The target, 2-amino-4-hydroxy-6-hydroxymethyldihydropteridine pyrophosphokinase from Oceanospirillales: MTQYALLGLGSNVDPEQHIAAMVSALSERFGQLWISSVTRTHPVGVENADDFLNVVVGIQTSMNGRELKAWTKQQEKLLGRDHANPMEHRRACVADMDILALWNGKDSLVDASEFVNEPFFLPLADEALDLMGKEDAELVETFSASPVDDRVSLSLQDGSSFGLSPMQILR

The starting design, a 64-residue minibinder: MTKREIAKEQKAAAWPYFLQQLAGVRERLEATGGRGLEEAEAEKERHDESFFEQMREIDARARQ

The predicted pose of the binder on its target:
């Protein structure tokens, strides 16, 4: 049974390296990715926290929710997240890979405002859903309301770049 | 313009204002030397909720 998911990725510890590592792992495991722009945000309510990089990634998967959650937690652990220390994670987040949504390919797409619970993921989730709704990947003017200055270009190991605009990756 | 295109423009117009509200919370917290952390978290939560309410209203209008 084919399903689709949106994953919210975040890091504020060597974030360019860790975001790129998470995207690379997703590309190797799932092949086709729908990737939002990458944005830098300033954390609020956490003393002395560094800036985050955030991105939303769409995937196609045969995993159910339990399997996908286990896989994402393993990726976080491989990058150094200590799941036994949640308070330190709030201040120094090495790698977050959160499942924002998981749905069947026959289901109607829903608006990101129905399932996103972090404001910084909302415009990114909108971007990813727009990409996934366009089978031929027509690069029309995307949701560019986010300040362009806050977008970041990152590189994958094969030299390809992402982050300045939403895009598809196929391996 | 389609209703979806109008919704995208409305969200685009709201986003910089939301970011400015959060920047204000951060600046006030820094001015206290971190002493107002609990108040800053509460202020951030209020801004977050107001922002999500606005986004849901925009999307609802786009659906009719």

Two binder helices lie across a hydrophobic patch formed by target P119, F120, L122 and P123. Around it are the target's V44 loop, its F143–P147 stretch, R90, and acidic D111, E114, D126 and D130.

Every structure here, and every verdict on binding, is computed rather than measured. Each mutant is built from and compared with the working design, the best so far, and its replacements are kept only if it does better.

With L22Q, E41K and R56L, is binding tightened or loosened?

Prediction: Greatly loosened, with no reliable bound arrangement. Binder L22 loses its hydrophobic match to target F120, R56 no longer offers a polar group to target S113, and a positive lysine replaces the salt-bridge partner of target R90. Any of these could be responsible.

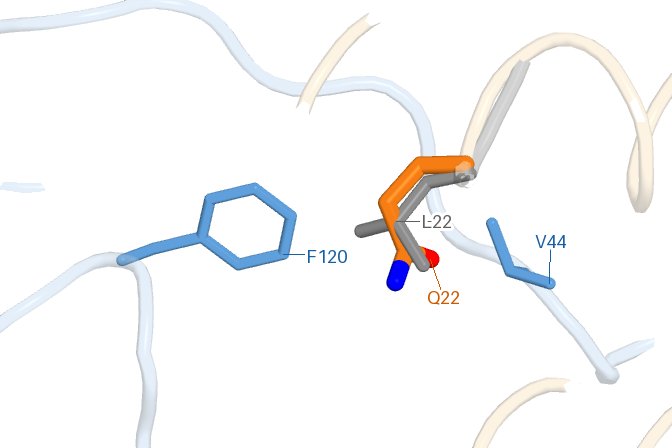
L22Q near target V44 and F120, overlaid on the earlier pose, with the old side chain gray, the new one orange and target residues blue. Dashes in these pictures mark polar contacts in a single prediction; a bond that most other predictions lack is treated as absent in the text.

How do K11F, L22D and D59T affect recognition of the target?

Prediction: Recognition suffers badly, and the binder's placement becomes uncertain. The replacements remove the lysine paired with target D126, put a charge where leucine meets target F120, and alter the hydrogen-bond partner of target S113. Their effects cannot be separated.

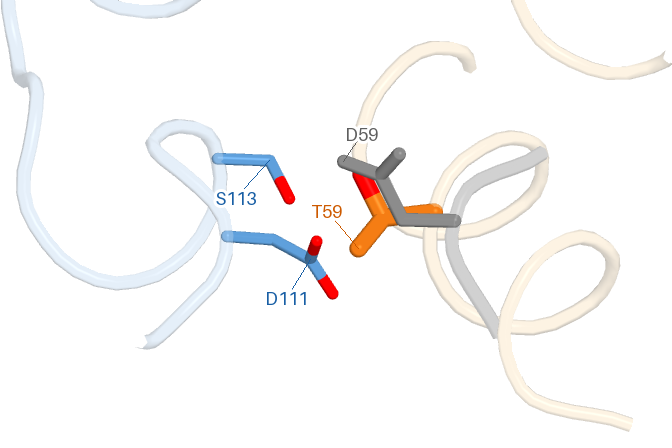
D59T near target D111 and S113, overlaid on the earlier pose.

Is K11V an upgrade?

Prediction: No, a large downgrade, with no dependable docking. Binder K11 forms a salt bridge with target D126, which short, uncharged valine cannot reproduce. This lone replacement suggests that the charge pair matters.

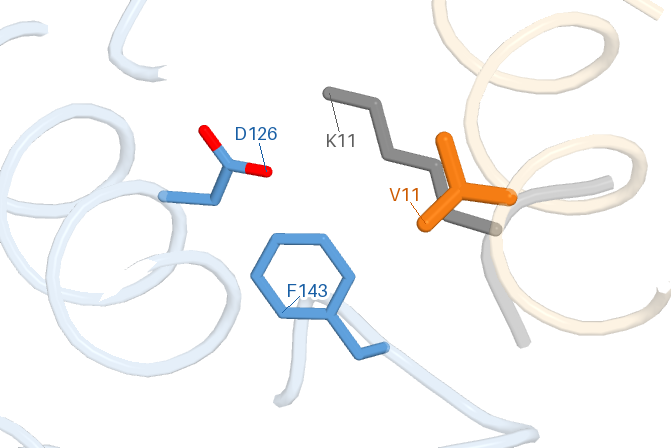
K11V with target D126 and F143.

Does A12L tighten or loosen binding?

Prediction: It loosens it, by the look of it. Binder A12 grazes target F143, while leucine only brushes target A145 and S146. The extra bulk apparently finds no pocket to fill.

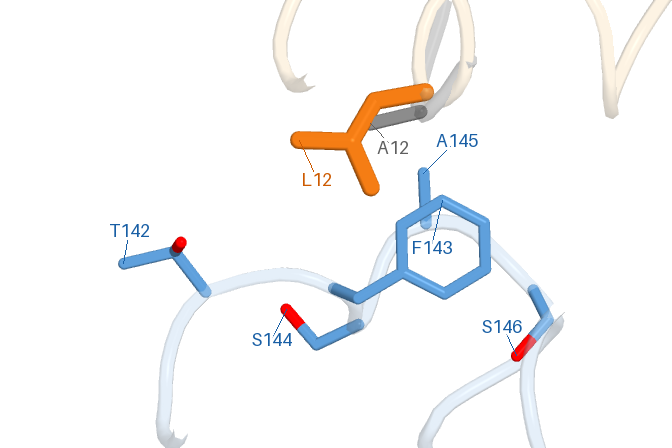
A12L beside target T142 through S146.

What does V25S do to recognition?

Prediction: Recognition suffers. Binder V25 rests against target V44, which the smaller, polar serine hardly reaches. A hydrophobic partner probably suits that valine better, since the mutant falls behind even though binder K8, P16 and L22 gain contacts with target F143, P147 and V44, respectively.

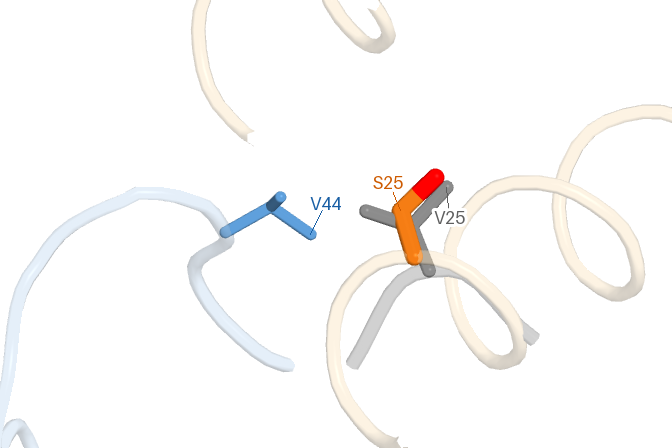
V25S with target V44.

Is the combination of W15P, K44F and R56K an upgrade?

Prediction: No, a steep downgrade, without a trustworthy complex. Binder W15 covers target P119, F120, P123 and S146, and proline both removes that ring and tends to break helices. It is a plausible culprit, but the binder's contacts with target V44 and S113, through K44 and R56, are altered too.

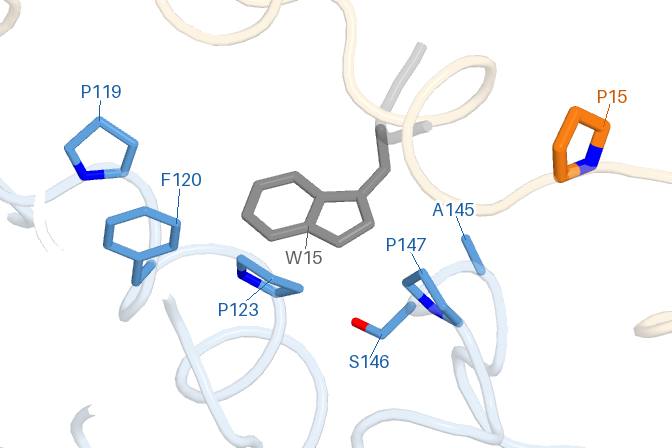
W15P near target P119, F120, P123 and A145–P147, overlaid on the earlier pose.

With L19F, is binding tightened or loosened?

Prediction: Much loosened, and the binder finds no convincing position. Binder L19 nestles against target F120. Phenylalanine is also hydrophobic, so the trouble may be the shape of its larger, rigid ring.

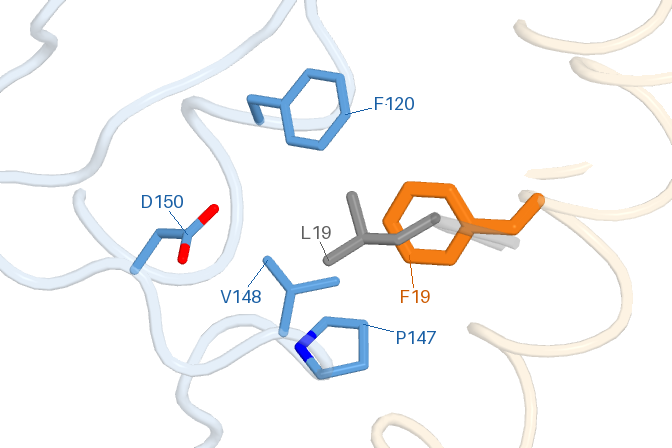
L19F with target F120, P147, V148 and D150.

How is recognition affected by R4A, L19I and R56D?

Prediction: It suffers severely, leaving the bound structure unresolved. Binder R4 only skims target D111, but isoleucine changes the branching beside target F120, and aspartate reverses the charge beside target S113. No single replacement can be blamed.

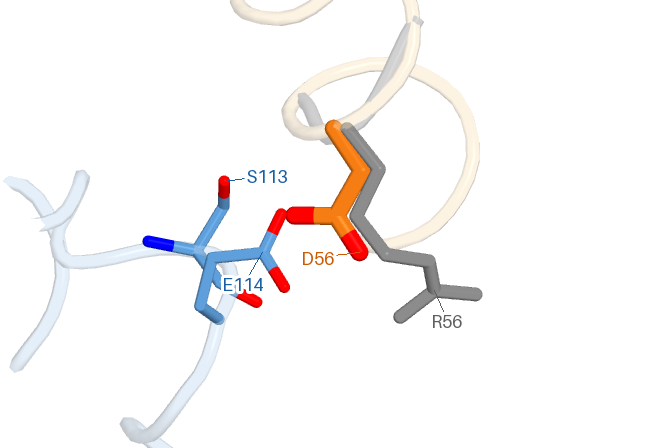
R56D near target S113 and E114, overlaid on the earlier pose.

Is L29F an upgrade?

Prediction: No, more of a sidegrade, so it is not kept. Binder L29 just reaches target G45, whereas phenylalanine lies along target G45, V46 and E47. Meanwhile binder L19 and L22 lose target F120, so the gain at the edge may be cancelled at the centre.

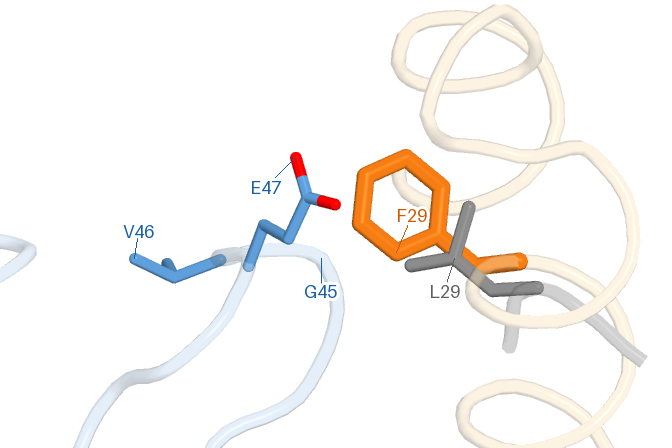
L29F with target G45, V46 and E47.

With A12Y, does binding tighten or loosen?

Prediction: It appears to loosen. Tyrosine trades alanine's glancing contact with target F143 for real packing against target A145 and S146, yet this does not help. Together with A12L, the result suggests that binder position 12 is best left small.

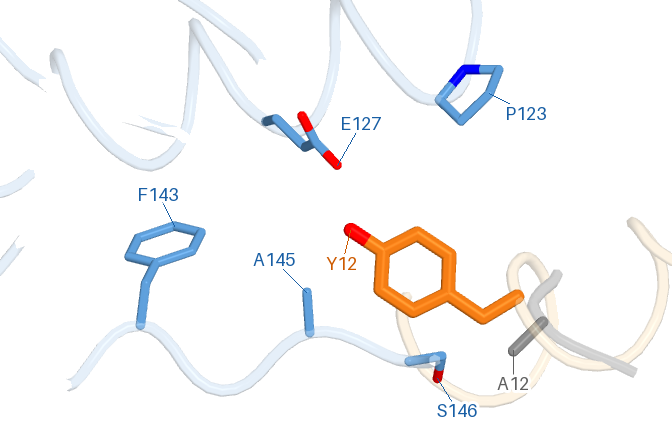
A12Y with target P123, E127, F143, A145 and S146.

What effect does W15Y have on recognition?

Prediction: Recognition improves, and Y15 enters the working design. Tryptophan touches target P119, F120, P123 and S146, while tyrosine retains only P123. The contacts do not explain the gain, though a smaller ring might let the helix settle more comfortably.

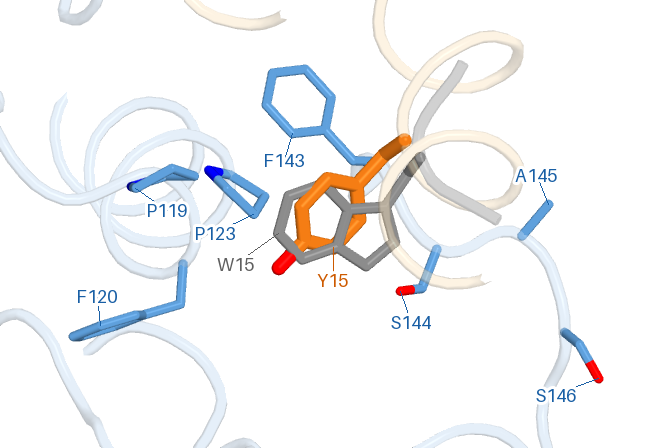
W15Y with target P119, F120, P123 and F143–S146.

Do R4K, K8L and Y15F add up to an upgrade?

Prediction: No, a major downgrade, with no settled binding mode. Binder R4 has no lasting target contact here, but K8L removes a salt bridge to target D130, and Y15F strips the hydroxyl from the ring against target P123. The mutant does not show which loss matters.

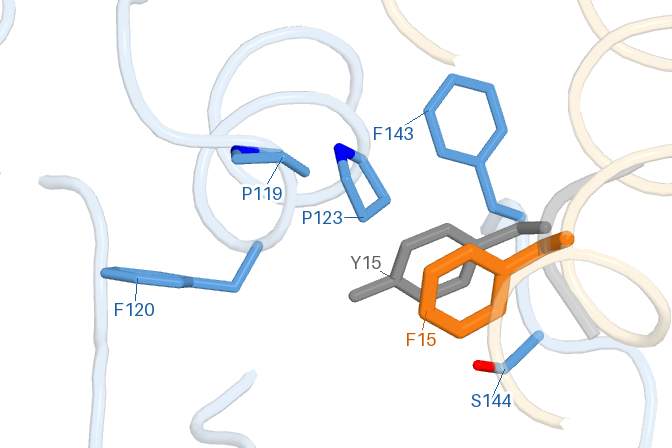
Y15F near target P119, F120, P123, F143 and S144, overlaid on the earlier pose.

With K44W, F51L and D59E, is binding tightened or loosened?

Prediction: Sharply loosened, and no credible complex emerges. The mutant adds bulk beside target V44, removes a ring from target P119 and L122, and lengthens the acid that hydrogen-bonds to target S113 near negatively charged D111. The cause could lie at any of these places.

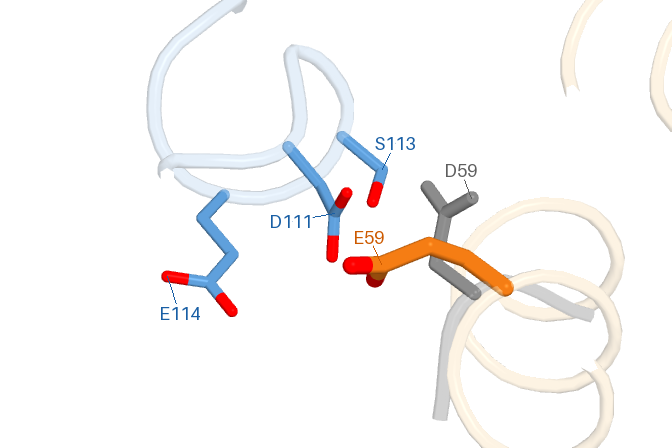
D59E near target D111, S113 and E114, overlaid on the earlier pose.

How does F52L affect recognition?

Prediction: Recognition improves, and L52 joins Y15 in the working design. Phenylalanine spreads over target V116 through P119 and L122. Leucine keeps just N117 and P119, and binder F51 also loses target L122. Again the contacts leave the gain unexplained, although a more compact side chain may fit this loop better.

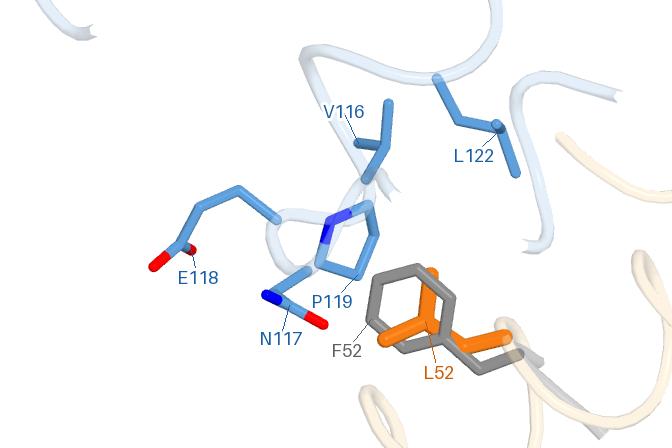
F52L with target V116–P119 and L122.

Is R56E an upgrade?

Prediction: No, a drastic downgrade, with the docking left in doubt. Binder R56 leans on target S113, between acidic D111 and E114, so glutamate is probably repelled. The earlier mutants with leucine, lysine or aspartate here also fare badly, but each carries other replacements.

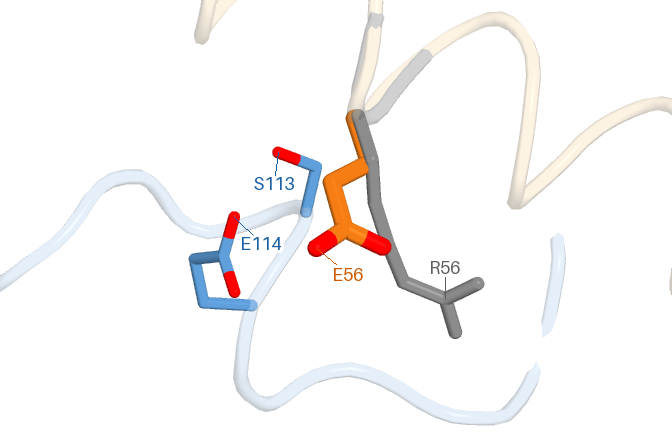
R56E near target S113 and E114, overlaid on the earlier pose.

With E9L, P16R and Q54R, is binding tightened or loosened?

Prediction: Tightened, by the look of it, and all three enter the working design. Binder E9 has no stable partner, whereas leucine meets target F143. R16 gives up proline's faint contact with target P147, and position 54 makes no lasting contact before or after. Elsewhere, binder K8 gains a salt bridge to target E135, and binder Y15 and F18 reach target F120. The new hydrophobic contact may help, as may removing a helix proline, but neither is tested alone.

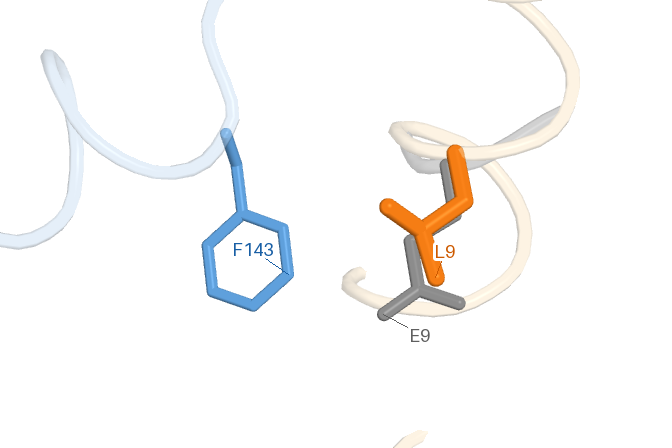
E9L with target F143.

What do A12S, Y15R and D59E do to recognition?

Prediction: Recognition suffers greatly, and the binder cannot be placed with any certainty. Binder A12 now sits against target A145, and Y15 against target F120, P123, A145 and P147, a nonpolar surface probably ill suited to serine and arginine. The longer acid at binder position 59, near target D111 and D126, could also contribute.

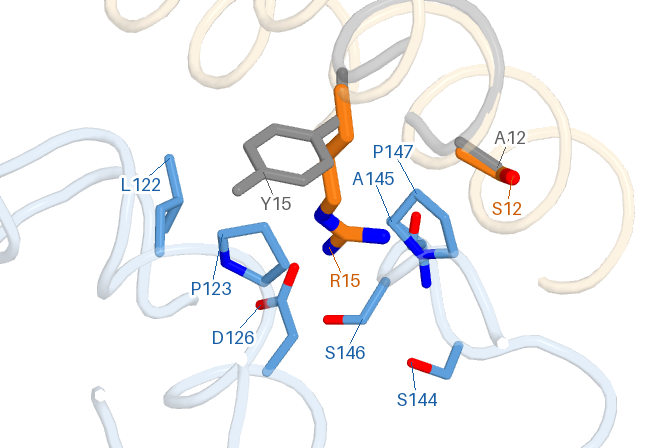
Y15R and A12S near target L122, P123, D126 and S144–P147, overlaid on the earlier pose.

The best design overall carries E9L, W15Y, P16R, F52L and Q54R. It is predicted to bind far better than the starting design, with a confidently modelled interface.

Its sequence: MTKREIAKLQKAAAYRYFLQQLAGVRERLEATGGRGLEEAEAEKERHDESFLERMREIDARARQ

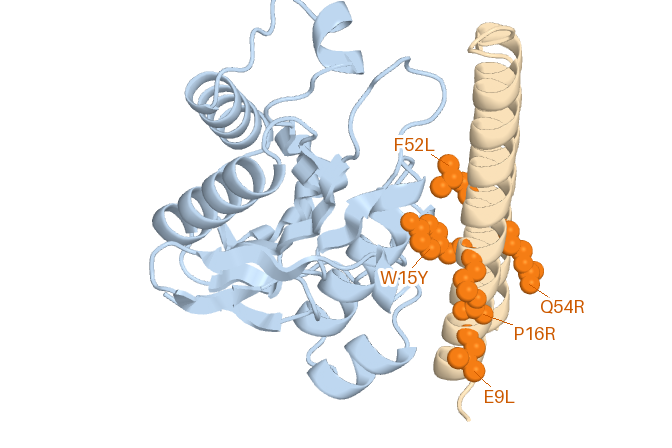
The final complex, with the target pale blue, the binder pale orange and side chains that differ from the start as orange spheres.

For this target, the predictions favor a hydrophobic centre of well-fitted side chains. Binder Y15, F18, L22, F51, L52 and M55 cover target P119, F120, L122 and P123, with tyrosine preferred to tryptophan at 15 and leucine to phenylalanine at 52. At the margins, they favor binder V25 against target V44, a small A12 against target A145, and L19, which ends up against target P147. Binder L9 against target F143 is supported only as part of a combination.

They also favor positive side chains facing the target's acids. Binder K11 at target D126 and R56 beside target S113 have the clearest support. The final model also pairs binder R4 and K8 with target D130 and E135, binder R63 with target D111 and E114, and binder E41 with target R90.

The computed results argue against bulk at binder position 12, phenylalanine at 19, serine at 25, losing the charge at 11 and reversing it at 56. Extra contact alone is no guarantee of a better predicted fit.